The target is a Rad50/SbcC-type AAA domain-containing protein from Bacillota, possibly just one domain of it. Its site combines a strand, the loops beside it and a largely hydrophobic helical surface.

Target sequence: MPAISKIRLTNVVYEEGRKRYNDEMFRFDGHNGAILLENGGGKTVLIQTVLQAILPHVDLADRKIKQTLQLENAPAHIAIEWLLNDKPRRYVVTAVSLFMTNNGLDSLRYVYEYNANDPHGIEGIPFVREGKGGKRPAERGEMQDYYHDMKAKSMFARTFATIKEYKAFLEEQYHIIESEWESVVKINSTEGGVEAFFDECKSTNQLFDRLLIPIVESAIVGHDAKLFADMFET

The binder is a 74-residue minibinder with two helices and two strands.

Starting sequence: SSLRFLKFLIKTYKFLKKLRKEVDKMEKEDEEPKESVIFVYRGFIFNGPGVKSKETAEKVAEKILKFLDELDKE

Co-folded model of the target and the binder:
């Protein structure tokens, strides 16, 4: 499982336009981190938005992403830089742009693997463009053109026609495991997070019912299953 | 493996339970939570405990980060 190095949020607009991340970068550099927010400061929106770069279009509890974000004027752009290896220093960026079409919510899904100091890394993705009134978020077509050019330059630049293909590639190539991230969604859908989620579980059977079966089945084979149950019940 | 991920979740739960008791000693019972701590462990992101002041949020964040760094040594 690669570590998060950076999270970039561009044109993430919510609460009817009253709150936004214009072009914000959260830097962890492969370390553990913490983000402090006032209540009402958009913690659920932050988490749901970050999750889009892993599980495009994912809902958090009963909150749909298309109802949470204001997408009518320009796409929202979400990118995660993952640290793959420290020596040599190697990264992958996973990026999802969300936009509305006549057929509803749609997205561009992009991956690019690179070394340190690559000018096309997460900071170099042109999610911000120059416009008549100053800086503006990139349009869908501008990102399509950029990704097309990147695919011509590098075998490490890819786009994905479907969400299924995107998730499968992240899992197969980078060990960003869909079932683990679906469990993260379930946990963050519980008010109070990890503590509240597990407080609602009273047994190993309830744990199976609340988590994705592939993770729990993998964890409970033989001796490991007993060890896991003992850790949970005590 | 996925077993490692589940072990992390259980250890984190037990730690957060202990941390909640410490926070309850620091804060007034009649105040509503005003701050939240989101934490990032390697590649995962979680909503963490609600607390009643920015000062407590900073202390909680430090304790969470120390705990996560200790997990990384395993």
């Amino acid at each position: 499982m690669p570590a998060i190095s950076k999270i970039r949020l561009t044109n993430v607009v919510y609460e009817e336009g009253r709150k936004r991340y214009n072009d914000e970068m959260f830097r962890f550099d492969g370390h553990n981190g913490a983000i402090l927010l006032e209540n009402g400061g958009g913690k659920t929106v932050l988490i749901q938005t970050v999750l889009q770069a892993i599980l495009p279009h994912v809902d958090l509890a009963d909150r749909k992403i298309k109802q949470t974000l204001q997408l009518e004027n320009a796409p929202a752009h979400i990118a995660i830089e993952w640290l793959l290896n420290d020596k040599p220093r190697r990264y992958v960026v996973t990026a999802v742009s969300l936009f509305m079409t006549n057929n509803g919510l749609d997205s561009l899904r992009y991956v690019y693997e690179y070394n340190a100091n690559d000018p096309h890394g997460i900071e170099g993705i042109p999610f911000v463009r120059e416009g008549k009134g100053g800086k503006r978020p990139a349009e869908r077509g501008e990102m399509q053109d950029y990704y097309h050019d990147m695919k011509a330059k590098s075998m490490f630049a890819r786009t994905f026609a479907t969400i299924k293909e995107y998730k499968a590639f992240l899992e197969e190539q980078y060990h960003i495991i869909e079932s683990e991230w679906e469990s993260v969604v379930k946990i963050n859908s519980t008010e109070g997070g990890v503590e509240a989620f597990f407080d609602e579980c009273k047994s190993t059977n309830q744990l199976f019912d609340r988590l994705l079966i592939p993770i729990v089945e993998s964890a409970i084979v033989g001796h490991d299953a007993k060890l896991f149950a003992d850790m949970f019940e005590t | 493996s996925s077993l490692r991920f589940l072990k992390f979740l259980i250890k984190t739960y037990k730690f957060l339970k202990k941390l909640r008791k410490e926070v309850d000693k620091m804060e007034k019972e009649d105040e509503e939570p005003k701050e939240s701590v989101i934490f990032v462990y390697r590649g995962f992101i979680f909503n963490g405990p609600g607390v009643k002041s920015k000062e407590t949020a900073e202390k909680v964040a430090e304790k969470i980060l120390k705990f996560l760094d200790e997990l990384d040594k395993e």

Every structure and binding effect here is computed, not measured. Mutations are always in the binder, each mutant building on the working design, the best so far.

We begin with E35->Y/E74->Q. E35, on the first strand, lies against target E38, while E74 has no steady partner. Here the pair raises predicted binding and becomes the working design. Y35 still rests on E38 and Q74 stays free, so relief of charge repulsion is a plausible reason.

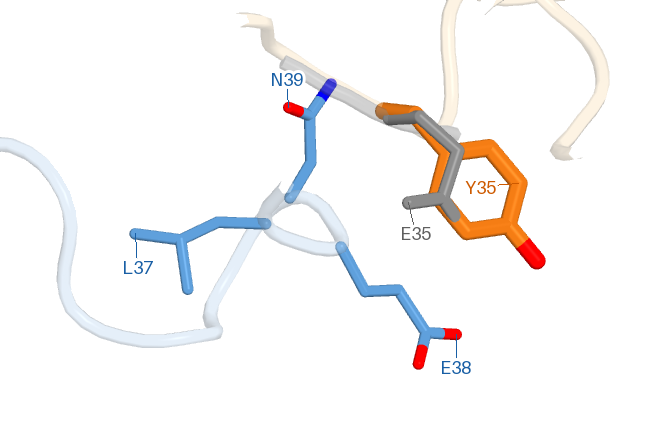
E35->Y beside target L37, E38 and N39, with the old side chain gray, the new one orange and the target's residues blue. Each close-up shows one of several predicted models, with close polar atoms joined by dashes; the discussion ignores those that don't recur across predictions.

In F46->W/L68->F, second-strand F46 starts against target V184, I187 and V194, and second-helix L68 against target N32. The modelled grip loosens sharply. Both replacements keep those partners, but binder D69 loses its hydrogen bond to N32. The larger rings may fit poorly.

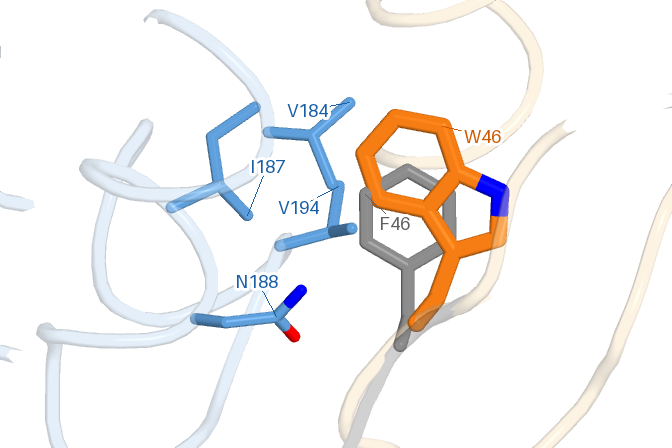
F46->W with target V184, I187, N188 and V194.

R20->D/V40->A replaces a first-helix salt bridge to target E195 and a first-strand valine touching target F28 and G33. The mutations spare predicted affinity but are not kept. D20 puts like charge near E195, apparently tolerably, and A40 preserves the backbone hydrogen bond to G33.

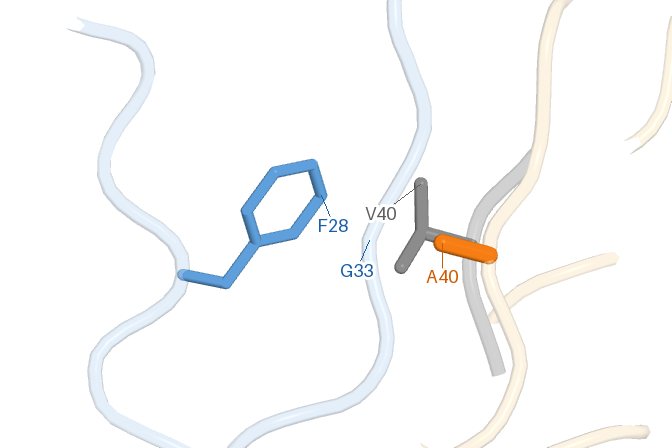
V40->A with target F28 and G33.

Next comes P33->Q/E58->W. The backbone of loop residue P33 bonds to target N39, and second-helix E58 leans on target L36. Predicted binding is about as strong as in the working design, which stays. Both interactions survive, suggesting that neither needs its original side chain.

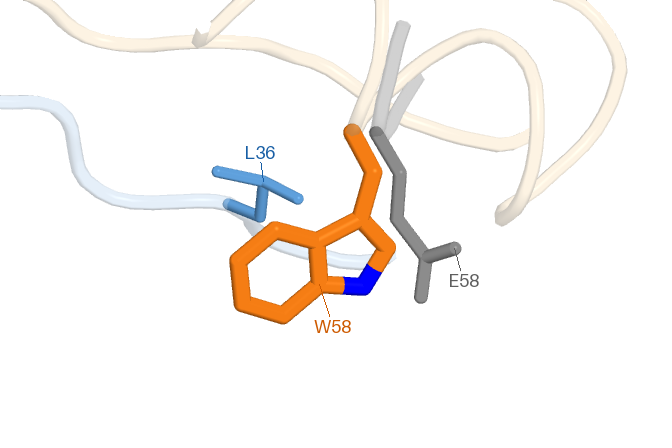
E58->W with target L36.

F5->Y/I45->A alters first-helix F5, lying across target E180, S183, V184 and I215, and second-strand I45, whose side chain meets target I47. The computed verdict is severe impairment. Y5 hydrogen-bonds to S183 but leaves V184 and I215, and A45 no longer reaches I47. Lost hydrophobic packing at either position could be responsible.

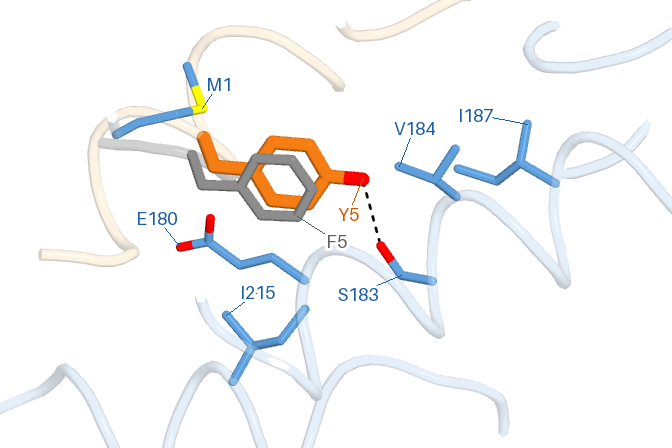
F5->Y with target M1, E180, S183, V184, I187 and I215.

In Y35->Q/F44->Y, Y35 begins against target E38, and second-strand F44 against target M1, E180, W181 and V184. Here the pair keeps predicted binding steady and is set aside. Y44 gives up V184 but hydrogen-bonds to E180. Q35 still meets E38, hinting that being uncharged matters more there than being aromatic.

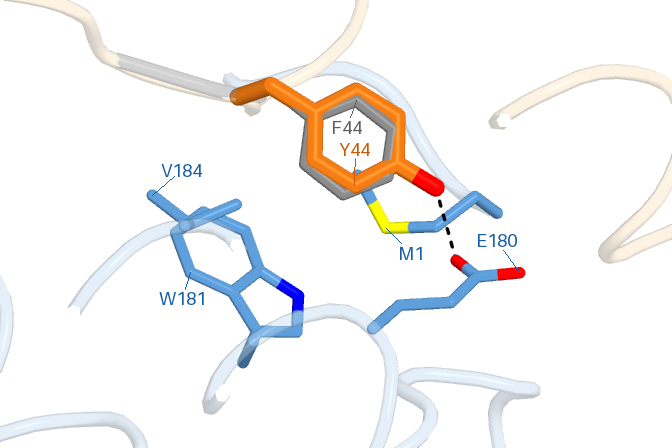
F44->Y with target M1, E180, W181 and V184.

K14->L/G50->N changes a first-helix lysine bonded to the backbone of target M231 and a second-strand glycine with no lasting contact. The modelled grip tightens, making this the working design. L14 settles against target D230, N50 hydrogen-bonds to target K43, and binder L6 picks up target L207 and F208. The new bond or better seating of the helix may explain the gain.

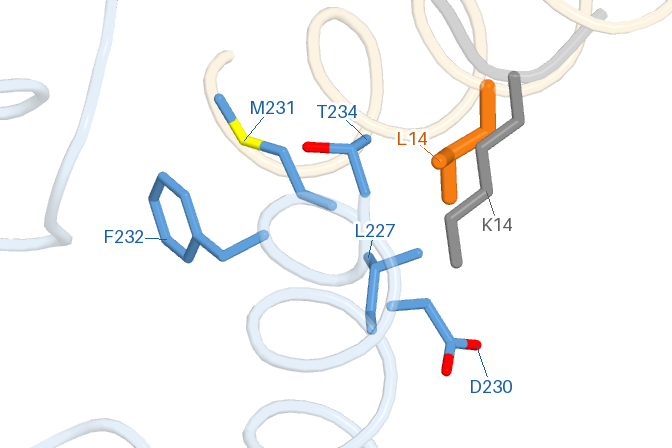
K14->L with target L227, D230, M231, F232 and T234.

Now take Y13->F/R42->N. First-helix Y13 touches target E195, F198 and M231 and hydrogen-bonds to D199, while the backbone of loop residue R42 bonds to target N32. The mutations compromise predicted affinity. F13 keeps only F198 and M231, binder K17 loses its salt bridge to D199, and N42 merely grazes the target. The missing hydroxyl may unsettle this acidic patch, though N42 could contribute.

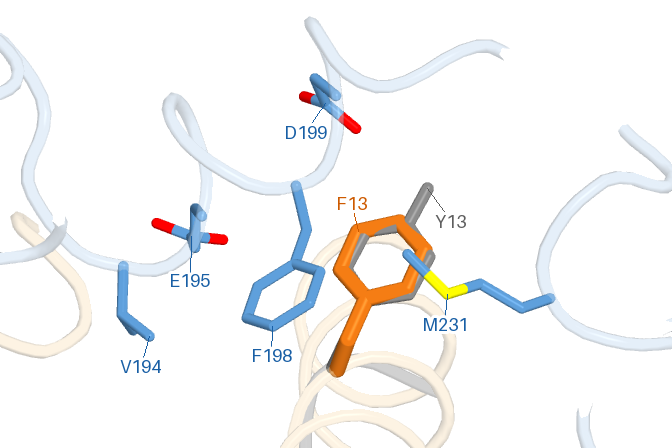
Y13->F with target V194, E195, F198, D199 and M231.

In L3->M/Y41->N, first-helix L3 only brushes the surface around target I215 and F228, and first-strand Y41 rests on target N32. Predicted binding is much as in the working design, which stands. M3 engages I215 and F228, but N41 withdraws from N32 and binder L6 loses I215, so gains and losses may cancel.

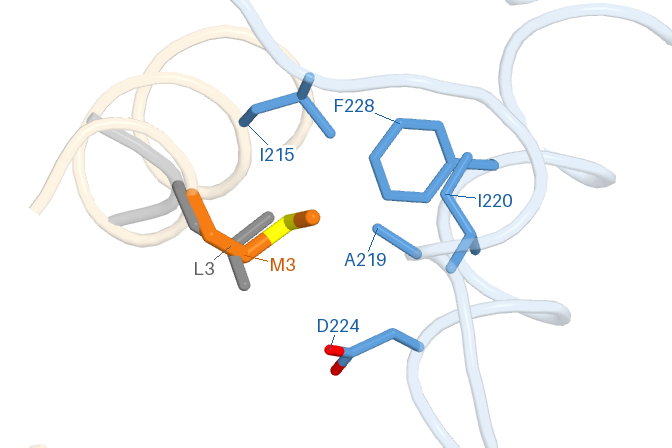
L3->M with target I215, A219, I220, D224 and F228.

L9->V/F44->L changes first-helix L9, which contacts target I187 and F198, and F44, which spans target M1, E180, W181 and V184. The computed verdict is a large impairment. V9 retains only F198 and L44 only W181, so these smaller side chains probably leave the surface underfilled.

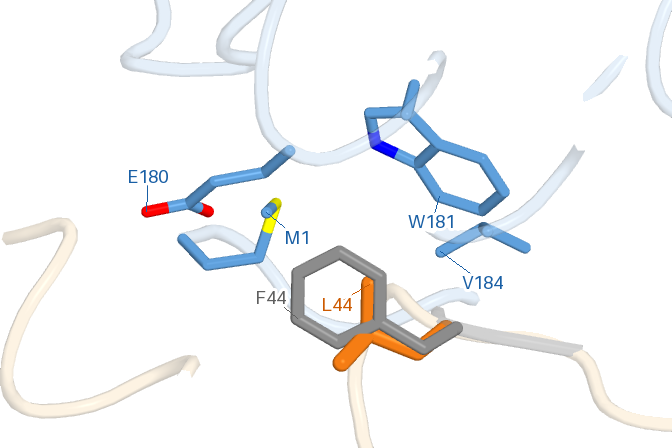
F44->L with target M1, E180, W181 and V184.

R20->H/F44->Y pairs that same phenylalanine with the arginine salt-bridged to target E195. Here the combination raises predicted binding and becomes the working design. H20 hydrogen-bonds to E195, and both Y44 and binder S2 bond to target E180. Since F44->Y was neutral alongside Y35->Q, the gain may depend on H20 or on the context, but neither mutation is isolated.

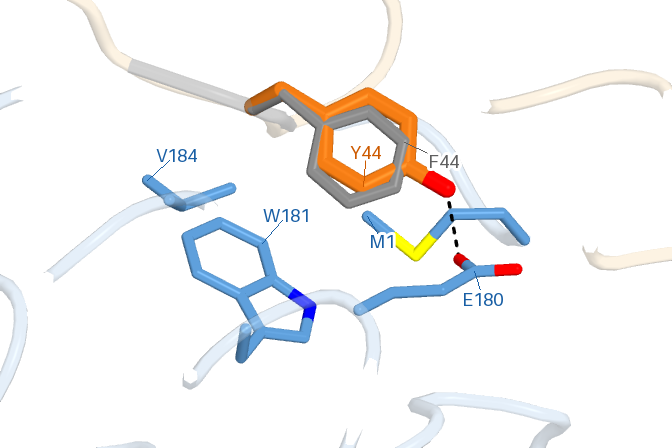
F44->Y with target M1, E180, W181 and V184.

In K34->R/I45->N, first-strand K34 pairs backbone to backbone with target N39, while I45 touches target I47 and bonds through its backbone to target N188. The modelled grip loosens. Both backbone bonds persist, but N45 loses I47, as alanine did, suggesting that this position needs hydrophobic bulk.

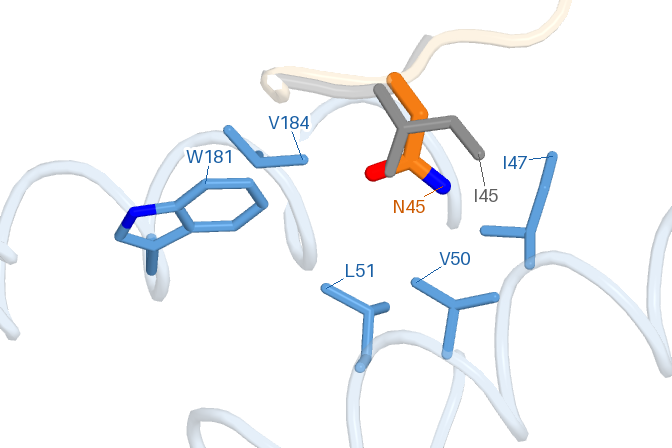
I45->N with target I47, V50, L51, W181 and V184.

L9->I/A57->P involves L9, now nestled among target I187, F198 and L211, and second-helix A57, next to target L36. The mutations badly compromise predicted affinity. I9 misses L211, and P57 scarcely reaches L36. Proline may distort the helix, adding to any cost of the differently branched isoleucine.

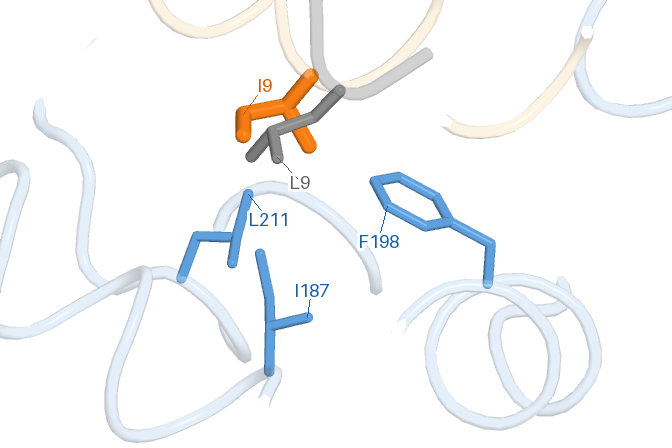
L9->I with target I187, F198 and L211.

L9->I/K17->E combines the same leucine mutation with a change to first-helix K17, which salt-bridges target E195 and D199. Predicted binding is weaker than in the working design. I9 now touches target I187 and F197, again missing L211, and E17 forms neither bridge. Both poor fit and an acid facing acids are plausible causes.

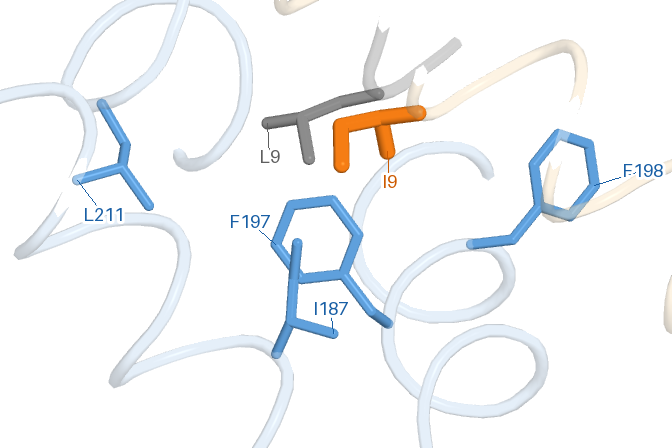
L9->I with target I187, F197, F198 and L211.

In K11->G/F46->H, first-helix K11 starts on target L227, and F46 on target V184, I187 and V194. The computed verdict is heavy impairment. G11 hardly touches L227, and H46 keeps only V194. Glycine may destabilize the helix, and histidine is probably too polar for this patch.

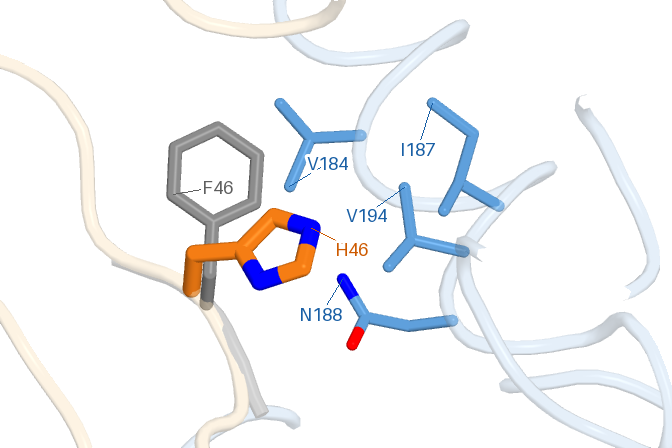
F46->H with target V184, I187, N188 and V194.

L9->H/E58->W revisits the leucine among target I187, F198 and L211 and the glutamate on target L36. Here the pair greatly lowers predicted binding. H9 loses L211, while W58 stays on L36. Because W58 was tolerated earlier, the polar ring in a hydrophobic pocket is the likelier cause.

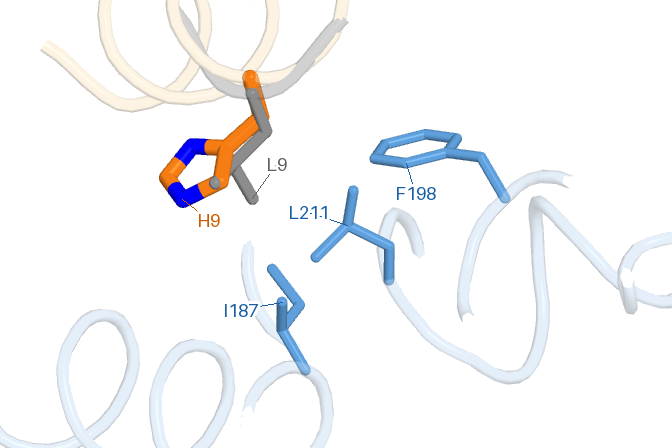
L9->H with target I187, F198 and L211.

L6->A/G43->P changes first-helix L6, seated among target L207, F208, I215 and F228, and a loop glycine skimming target W82, W181 and the N-terminus. The modelled grip loosens. A6 loses all those partners, while P43 remains in only glancing contact. An emptied pocket could explain this, as could a stiffened turn.

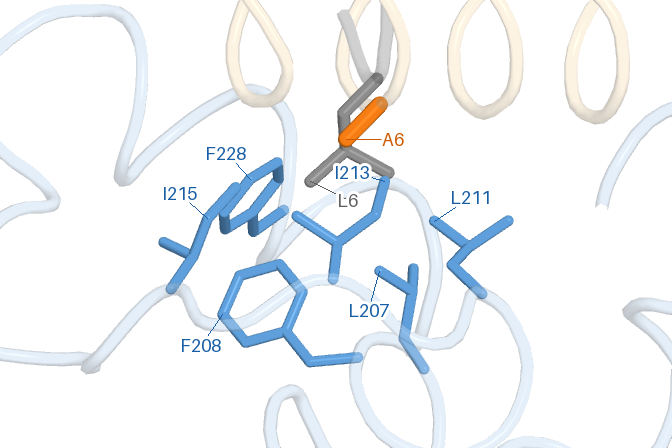
L6->A with target L207, F208, L211, I213, I215 and F228.

The best design overall carries K14->L/R20->H/E35->Y/F44->Y/G50->N/E74->Q. It is predicted to bind far better than the start, and its interface is modelled with confidence.

Final sequence: SSLRFLKFLIKTYLFLKKLHKEVDKMEKEDEEPKYSVIFVYRGYIFNGPNVKSKETAEKVAEKILKFLDELDKQ

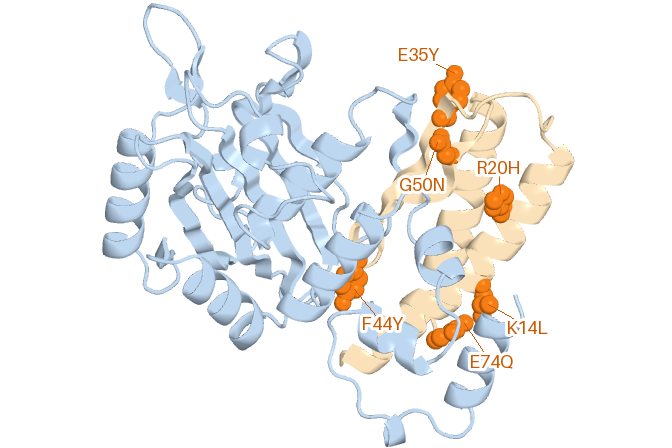
The final complex, with the target pale blue, the binder pale orange and side chains that differ from the start as orange spheres.

Because the mutations came in pairs, what this target wants is an inference. The predictions favor well-fitted hydrophobic side chains at the centre: binder F5 on target V184, L6 on target L207 and F208, L9 among target I187, F198 and L211, I45 on target I47, and F46 across target V184, I187 and V194. Binder position 44 suits an aromatic ring against target M1 and W181.

Around that core they favor hydrogen-bond donors and positive charge facing acids: binder Y13, K17 and H20 toward target E195 and D199, and Y44 toward target E180. They also favor an uncharged residue at binder position 35, with L14 and N50 as a pair. The first strand pairs with the target through its backbone and appears more forgiving. The predictions argue against shrinking, reshaping or adding polarity to the central hydrophobic residues, against an acid at binder position 17, and, less clearly, against proline or glycine within the helices.